Side-chain replacements in a nanobody against D-ribose pyranase

The starting design was a 117-residue nanobody, modelled with its CDR loops and part of its framework against D-ribose pyranase from Aeromonas salmonicida.

Starting design: EVQLVESGGGLVQTGGSLRLSCTASGSLSELHRRGWYRQVPGTQYELVAGIIGRDKLYYEDSVKGRFTISRDNAKNTLYLQMNSLKPEDTGMYYCAGGRDFQYDISWGQGTQVTVSS

Target: MKRGVLLNAPLSALVAQMGHTDEITVCDAGLPIPAGPERIDLALMAGTPNLQTVLKALLTDLVVEKVIMASEIKLISPDTHQALLDQIETHSLEQGKPIAIEYCLHEEFKTRSRQSKAIVRSGEITPYANLILCAGVAF

Predicted structure:
Amino acid sequence: MKRGVLLNAPLSALVAQMGHTDEITVCDAGLPIPAGPERIDLALMAGTPNLQTVLKALLTDLVVEKVIMASEIKLISPDTHQALLDQIETHSLEQGKPIAIEYCLHEEFKTRSRQSKAIVRSGEITPYANLILCAGVAF
Amino acid sequence: EVQLVESGGGLVQTGGSLRLSCTASGSLSELHRRGWYRQVPGTQYELVAGIIGRDKLYYEDSVKGRFTISRDNAKNTLYLQMNSLKPEDTGMYYCAGGRDFQYDISWGQGTQVTVSS
Repeated sequence: MKRGVLLNAPLSALVAQMGHTDEITVCDAGLPIPAGPERIDLALMAGTPNLQTVLKALLTDLVVEKVIMASEIKLISPDTHQALLDQIETHSLEQGKPIAIEYCLHEEFKTRSRQSKAIVRSGEITPYANLILCAGVAF
Repeated sequence: EVQLVESGGGLVQTGGSLRLSCTASGSLSELHRRGWYRQVPGTQYELVAGIIGRDKLYYEDSVKGRFTISRDNAKNTLYLQMNSLKPEDTGMYYCAGGRDFQYDISWGQGTQVTVSS
């Protein structure tokens, strides 16, 4: 079997193909997914897998230089927002490089997500629990 | 859809005070998340203050002790009392509201606050 945390074949291929500044959107179950990006649908049922579980698997093998979230998450889903900030900070320390955090309005987030190489759908049911991960370089 | 209309912005000197008001077209009590965002020119939208659920308050660190958010459900109005204003508080202030477990957020059109030196 594959070693490590990330076992999912489509996600493993995606991470291996990421170049500097390429983007991946990781989204809740309800985010509209446009044509263009590869759709990777992991949602099994409401809540499963949650966003943080999907993010943990992806971050294991990915260098991230920037994360983008919708500004609305701060008001509507503050506990989830804080949990995501903590998870991003942990990854920043593990990879040995800082991760910039940017916010935009949700309508702008949806437009930006069209530029992603892939959009990974989780079973998350918390509003605005979506991130765009911008790939960095290991060197 | 609830419409939100802000008022009370204006020009004020450093150390001054302003009170922003946001009137809802529907019942403000049905918006379980309500708050004030601001956009300082050239920056992102920042949640300044919020009332979450019945009485859980949020304040951004830079405004704690200077700003007070409140509401009057009978008047369908959300307030932001801004004291000890600084030039860095200059920006467009937006009222925002949403419901628990719903994706939609309502935004006002904004009211300008300008703090002169």

All structures and binding effects were computed, not measured, and may be mistaken. Numbering is sequential along each chain and follows no antibody scheme.

The binder's R33, Y37, L47, I52, I105 and W107 gathered around a helical patch of the target comprising S71, E72, K74, L75, I76 and P78. Framework Q44 and Y45 rested on target Y103 and L105, respectively. The binder's own Y103, in CDR3, reached the target loops bearing D28, P127, Y128 and N130. Each round began from the incumbent, the best design so far.

1. With I52V, F101L and Y103W introduced, the prediction was much looser binding. Binder Y103 had hydrogen-bonded to target D28 and N130, I52 had leaned on target P78, and F101 had grazed target P127. The variant had no reliable pose. Losing the tyrosine hydroxyl may have mattered, but the three effects could not be separated.

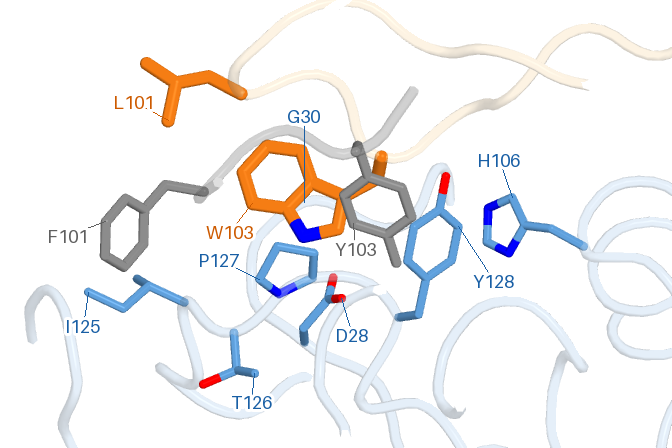
Y103W and F101L near target D28, H106, P127 and Y128, with old side chains gray, new ones orange and target residues blue. Each close-up shows one of several predicted models, with close polar atoms joined by dashes; a bond that most other predictions lack is treated as absent in the text.

2. Scored Q102W. Predicted verdict: a large loss. In CDR3, Q102 had only brushed target I76, P127 and Y128, and the variant could not be placed with confidence. A rigid indole may have been too bulky there.

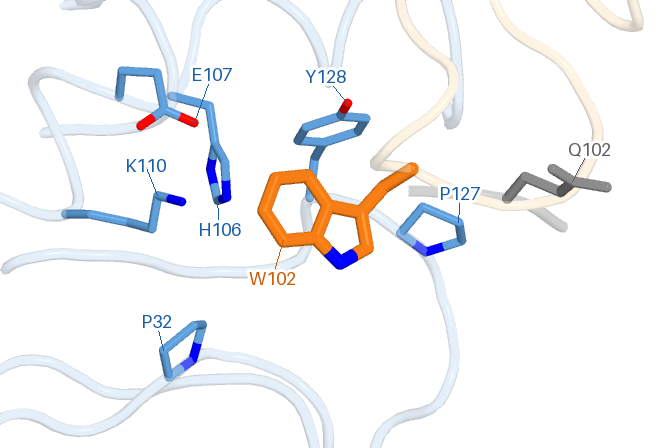
Q102W overlaid on the incumbent's pose, near target H106, P127 and Y128.

3. For the binder carrying G35E, modelled association was strongly disfavored relative to the incumbent. G35, in CDR1, had lain just within reach of target L75. No dependable pose emerged, perhaps because glutamate put bulk and charge beside that hydrophobic leucine.

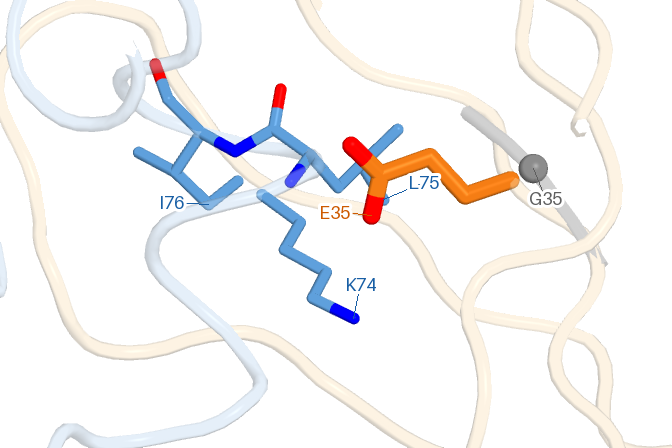
G35E overlaid on the incumbent's pose, beside target K74, L75 and I76.

4. The predicted affinity conferred by R33I, G98F and F101V trailed the incumbent's. In CDR1, R33 had covered target L75 and I76 and hydrogen-bonded to the I76 backbone, while binder G98 and F101 had made marginal contact. The new pose was uncertain. Isoleucine's side chain cannot donate that bond, a possible contributor.

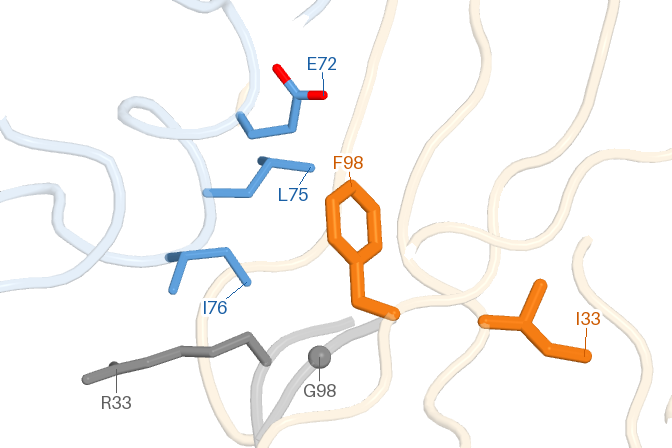
G98F and R33I near target E72, L75 and I76.

5. The computed effect of A96Y and I105M on binding, judged against the incumbent, was a large reduction. In CDR3, A96 had skimmed target L75, and I105 had nestled against target E72 and I76. Without a trustworthy pose, crowding by tyrosine and loss of isoleucine's branched shape both remained possible explanations.

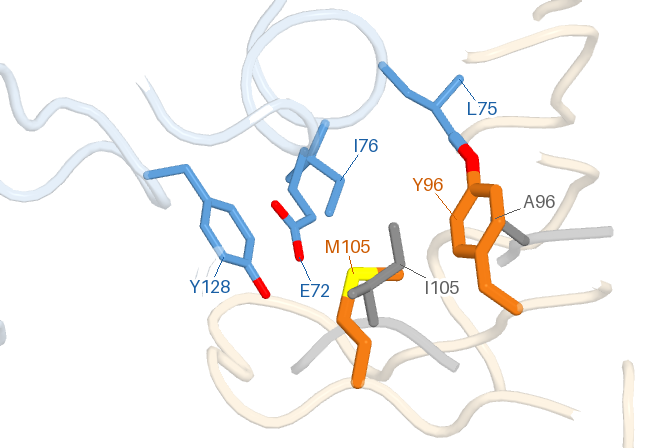
I105M and A96Y near target E72, L75, I76 and Y128.

6. Together, G35R, F101V and I105T were a large predicted loss for binding. No firm placement was found. Arginine may have crowded target L75, which glycine had hardly touched, and threonine offered target I76 less hydrophobic surface than isoleucine had. Neither effect was isolated.

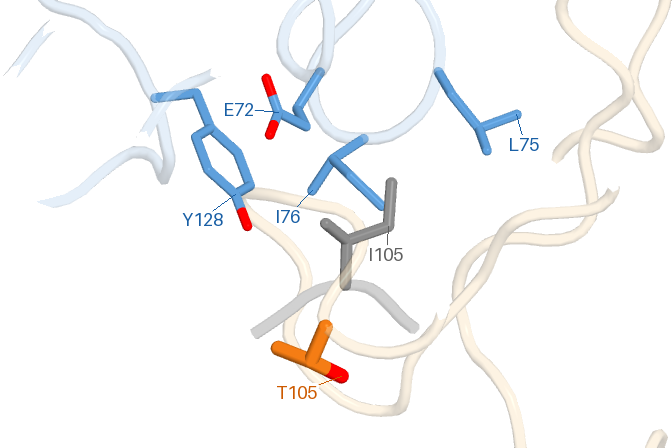
I105T overlaid on the incumbent's pose, near target E72 and I76.

7. Introducing R33F, R34Y and G98S gave much looser predicted binding. Binder R34 and G98 had lightly touched target L75 and I76, respectively, and the variant's pose was unresolved. As in round 4, the new side chain at 33 could not bond to the target I76 backbone, but both rounds also replaced G98, leaving the cause open.

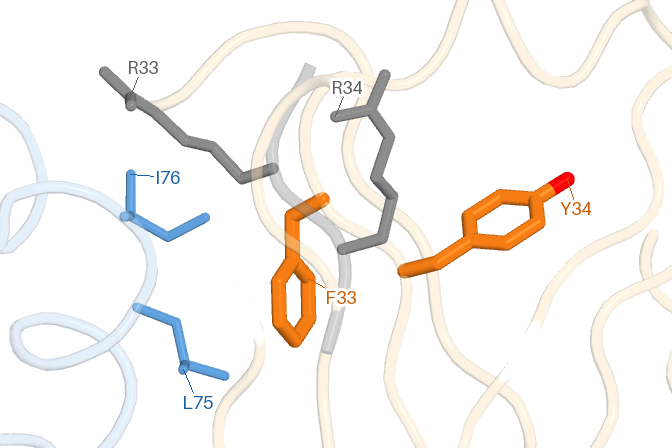
R33F and R34Y beside target L75 and I76.

8. Scored A96R. Computed verdict: a large loss. The alanine had sat at the fringe of target L75, and arginine yielded no credible pose. Read alongside round 5, this suggested little room for a large side chain at binder position 96.

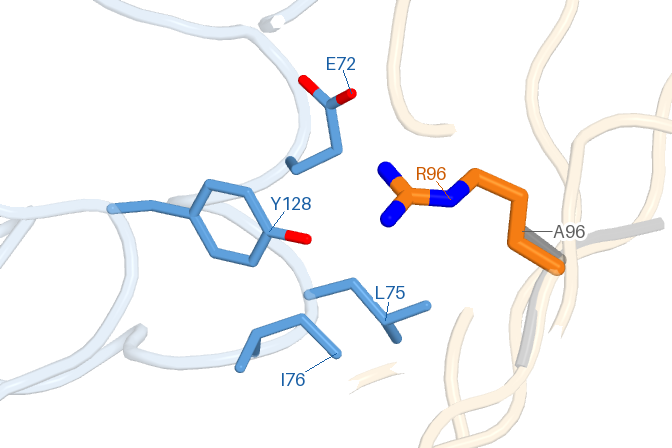
A96R overlaid on the incumbent's pose, near target E72, L75 and I76.

9. For the binder carrying R34K, G35Q and Y103F, predicted association was heavily disfavored relative to the incumbent. Phenylalanine kept the ring but lacked the hydroxyl for bonding to target D28 and N130, while glutamine added bulk near target L75. Either could have contributed, and the pose was too uncertain to tell.

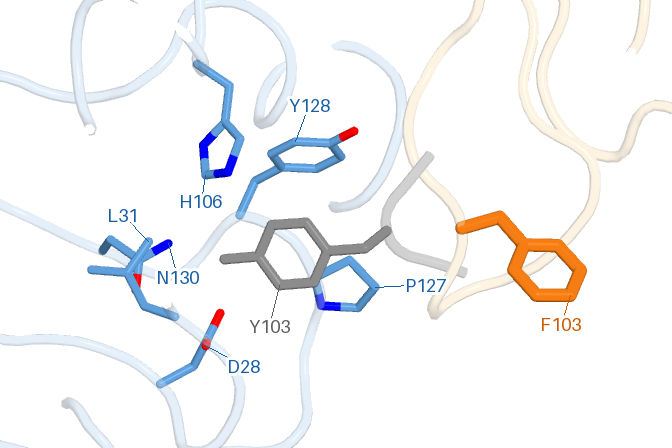
Y103F overlaid on the incumbent's pose, among target D28, P127, Y128 and N130.

10. The modelled affinity conferred by I52V alone fell far behind the incumbent's. I52, in CDR2, had rested on target P78, and the variant lacked a reliable pose. Valine, one carbon smaller, may not have reached the proline ring. This replacement could itself have explained round 1, weakening the case against its companions there.

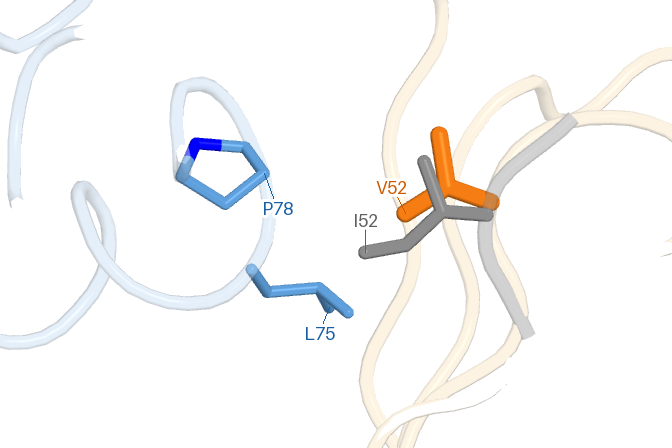
I52V overlaid on the incumbent's pose, near target L75 and P78.

11. The predicted effect of I52F on binding, judged against the incumbent, was an improvement. Isoleucine had contacted target P78, whereas phenylalanine lay against both P78 and L75. Taken with valine's result, this suggested that the site rewarded greater hydrophobic reach. The F52 design became the incumbent.

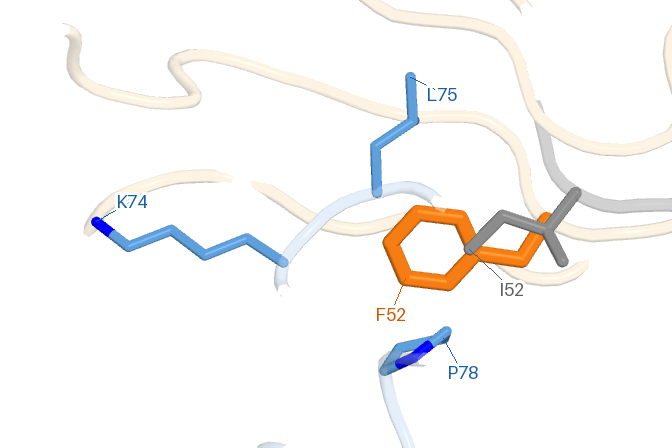
I52F beside target K74, L75 and P78.

12. I105A was a large computed loss for binding. Isoleucine had fitted against target E72 and I76, and the alanine variant could not be placed reliably. A lone methyl group probably left that space underfilled.

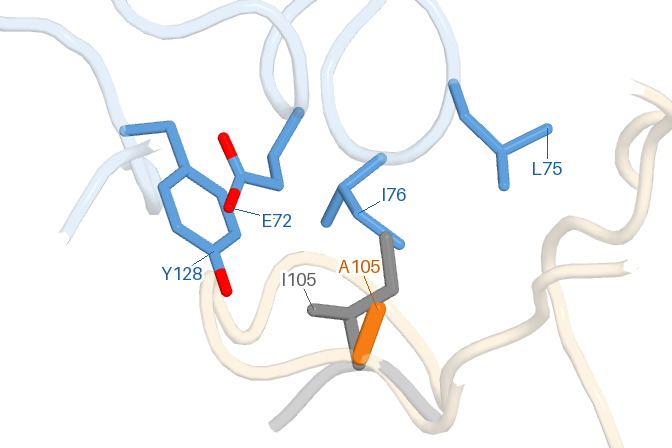
I105A overlaid on the incumbent's pose, near target E72 and I76.

13. When F101G, Y103R and I105A went in, predicted binding was far looser. Binder Y103 had hydrogen-bonded to target D28, N130 and Y128, and no convincing pose showed whether arginine could substitute. Since I105A had been costly alone, little could be concluded about the other two.

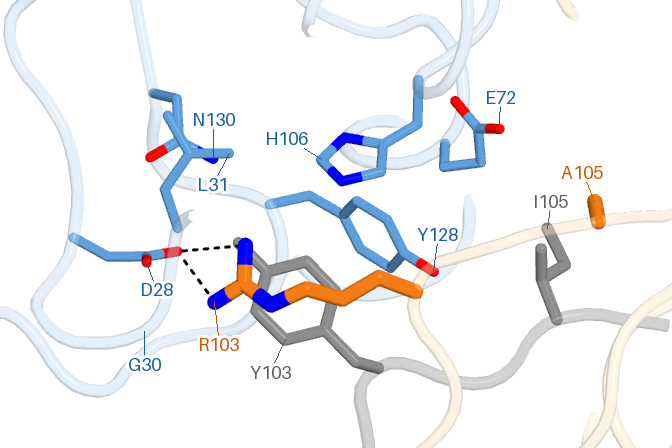
Y103R and I105A near target D28, E72, Y128 and N130.

14. Scored G35S with G97F. Modelled verdict: a large loss. Both binder glycines had just met target L75, and the variant's placement was doubtful. Adding side chains may have taken space that this leucine needed.

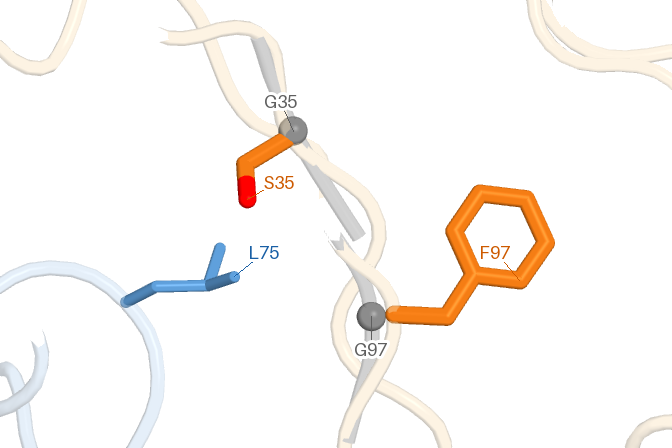
G35S and G97F overlaid on the incumbent's pose, beside target L75.

15. For the binder carrying G35A, G97D and Y103R, computed association was strongly disfavored relative to the incumbent. Again no pose was dependable. The same two glycines near target L75 were replaced, along with the tyrosine bonded to target D28 and N130. Any attraction between arginine and D28 was apparently insufficient to compensate.

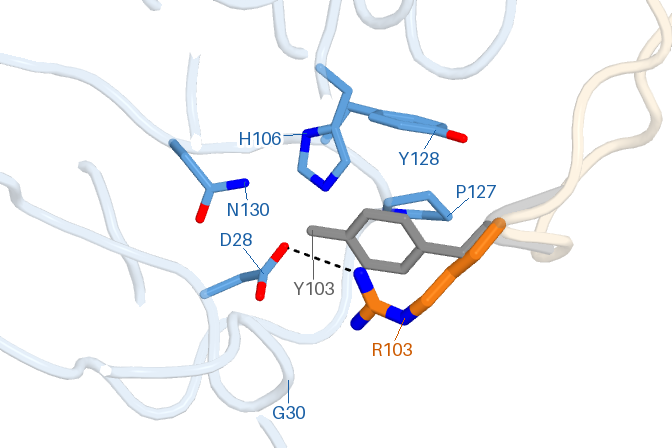
Y103R among target D28, H106, P127, Y128 and N130.

16. The predicted affinity conferred by K56R and Q102M exceeded the incumbent's. In CDR2, R56 kept lysine's salt bridge to target D79, while M102, like glutamine, only brushed target I76, P127 and Y128. These unchanged contacts did not explain the gain. Arginine might have paired better with the carboxylate, and flexible methionine might have fitted where tryptophan had not. Both were carried forward, with neither tested alone.

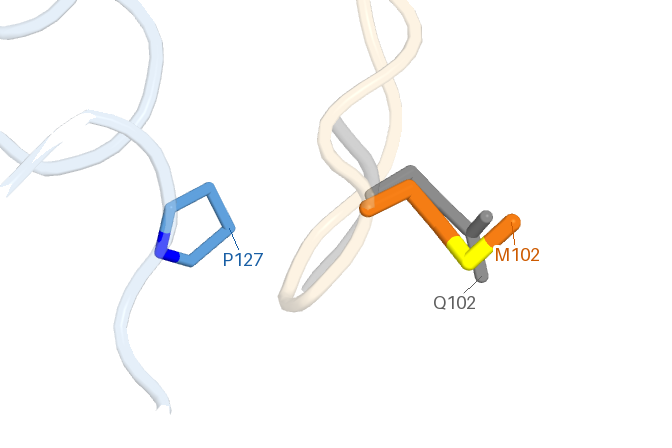
Q102M near target P127.

17. The computed effect of H32T, R34L and F101G on binding, judged against the incumbent, was an improvement. Binder position 32 had no persistent target contact before or after, and positions 34 and 101 still grazed target L75 and P127, respectively. Binder R33, however, gained a hydrogen bond to the target L75 backbone. Replacing its neighbours may have adjusted CDR1, though no single replacement could be credited. All three were kept.

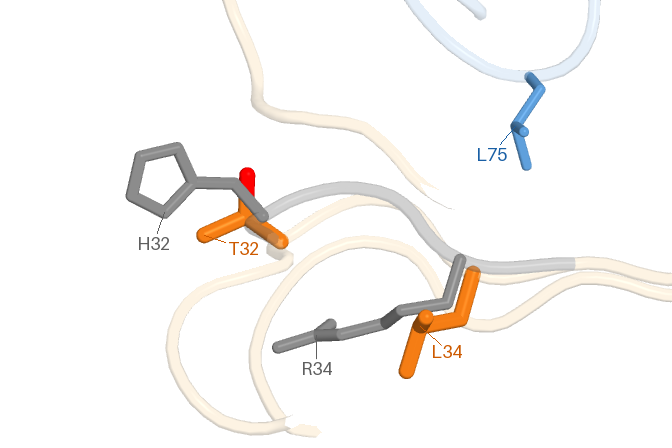
R34L and H32T near target L75.

The best design overall carried H32T, R34L, I52F, K56R, F101G and Q102M. It was predicted to bind far better than the start, with a confidently modelled interface.

Final design: EVQLVESGGGLVQTGGSLRLSCTASGSLSELTRLGWYRQVPGTQYELVAGIFGRDRLYYEDSVKGRFTISRDNAKNTLYLQMNSLKPEDTGMYYCAGGRDGMYDISWGQGTQVTVSS

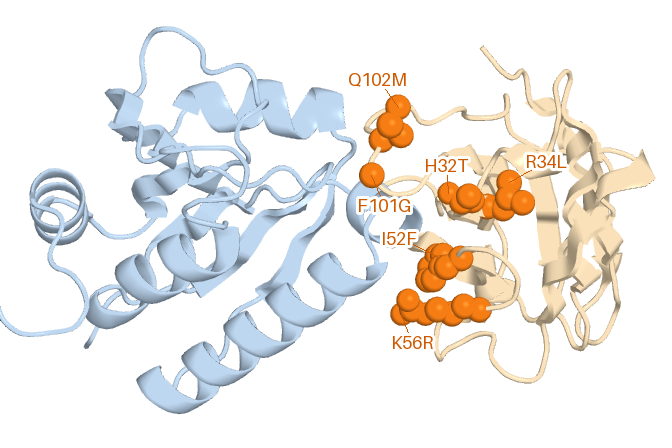
The whole final complex, with the target pale blue, the binder pale orange and side chains differing from the start as orange spheres.

The predictions favored a binder that surrounded target L75, I76 and P78 with hydrophobic surface: an aromatic ring at 52 and isoleucine at 105, supported by framework Y37 and L47. Polar anchors came from binder R33 bonding to the target backbone, R56 pairing with target D79, and Y103 bonding to target D28, N130 and Y128, although none of these was varied alone. Framework Q44, Y45 and W107 completed the interface and were never replaced.

The clearest things to avoid, by these predictions, were shrinking binder position 52 or 105, or placing glutamate at 35, arginine at 96 or tryptophan at 102. More tentatively, they favored keeping binder G35, A96, G97 and G98 small, since their light contact with target L75 or I76 did not appear to mean spare room.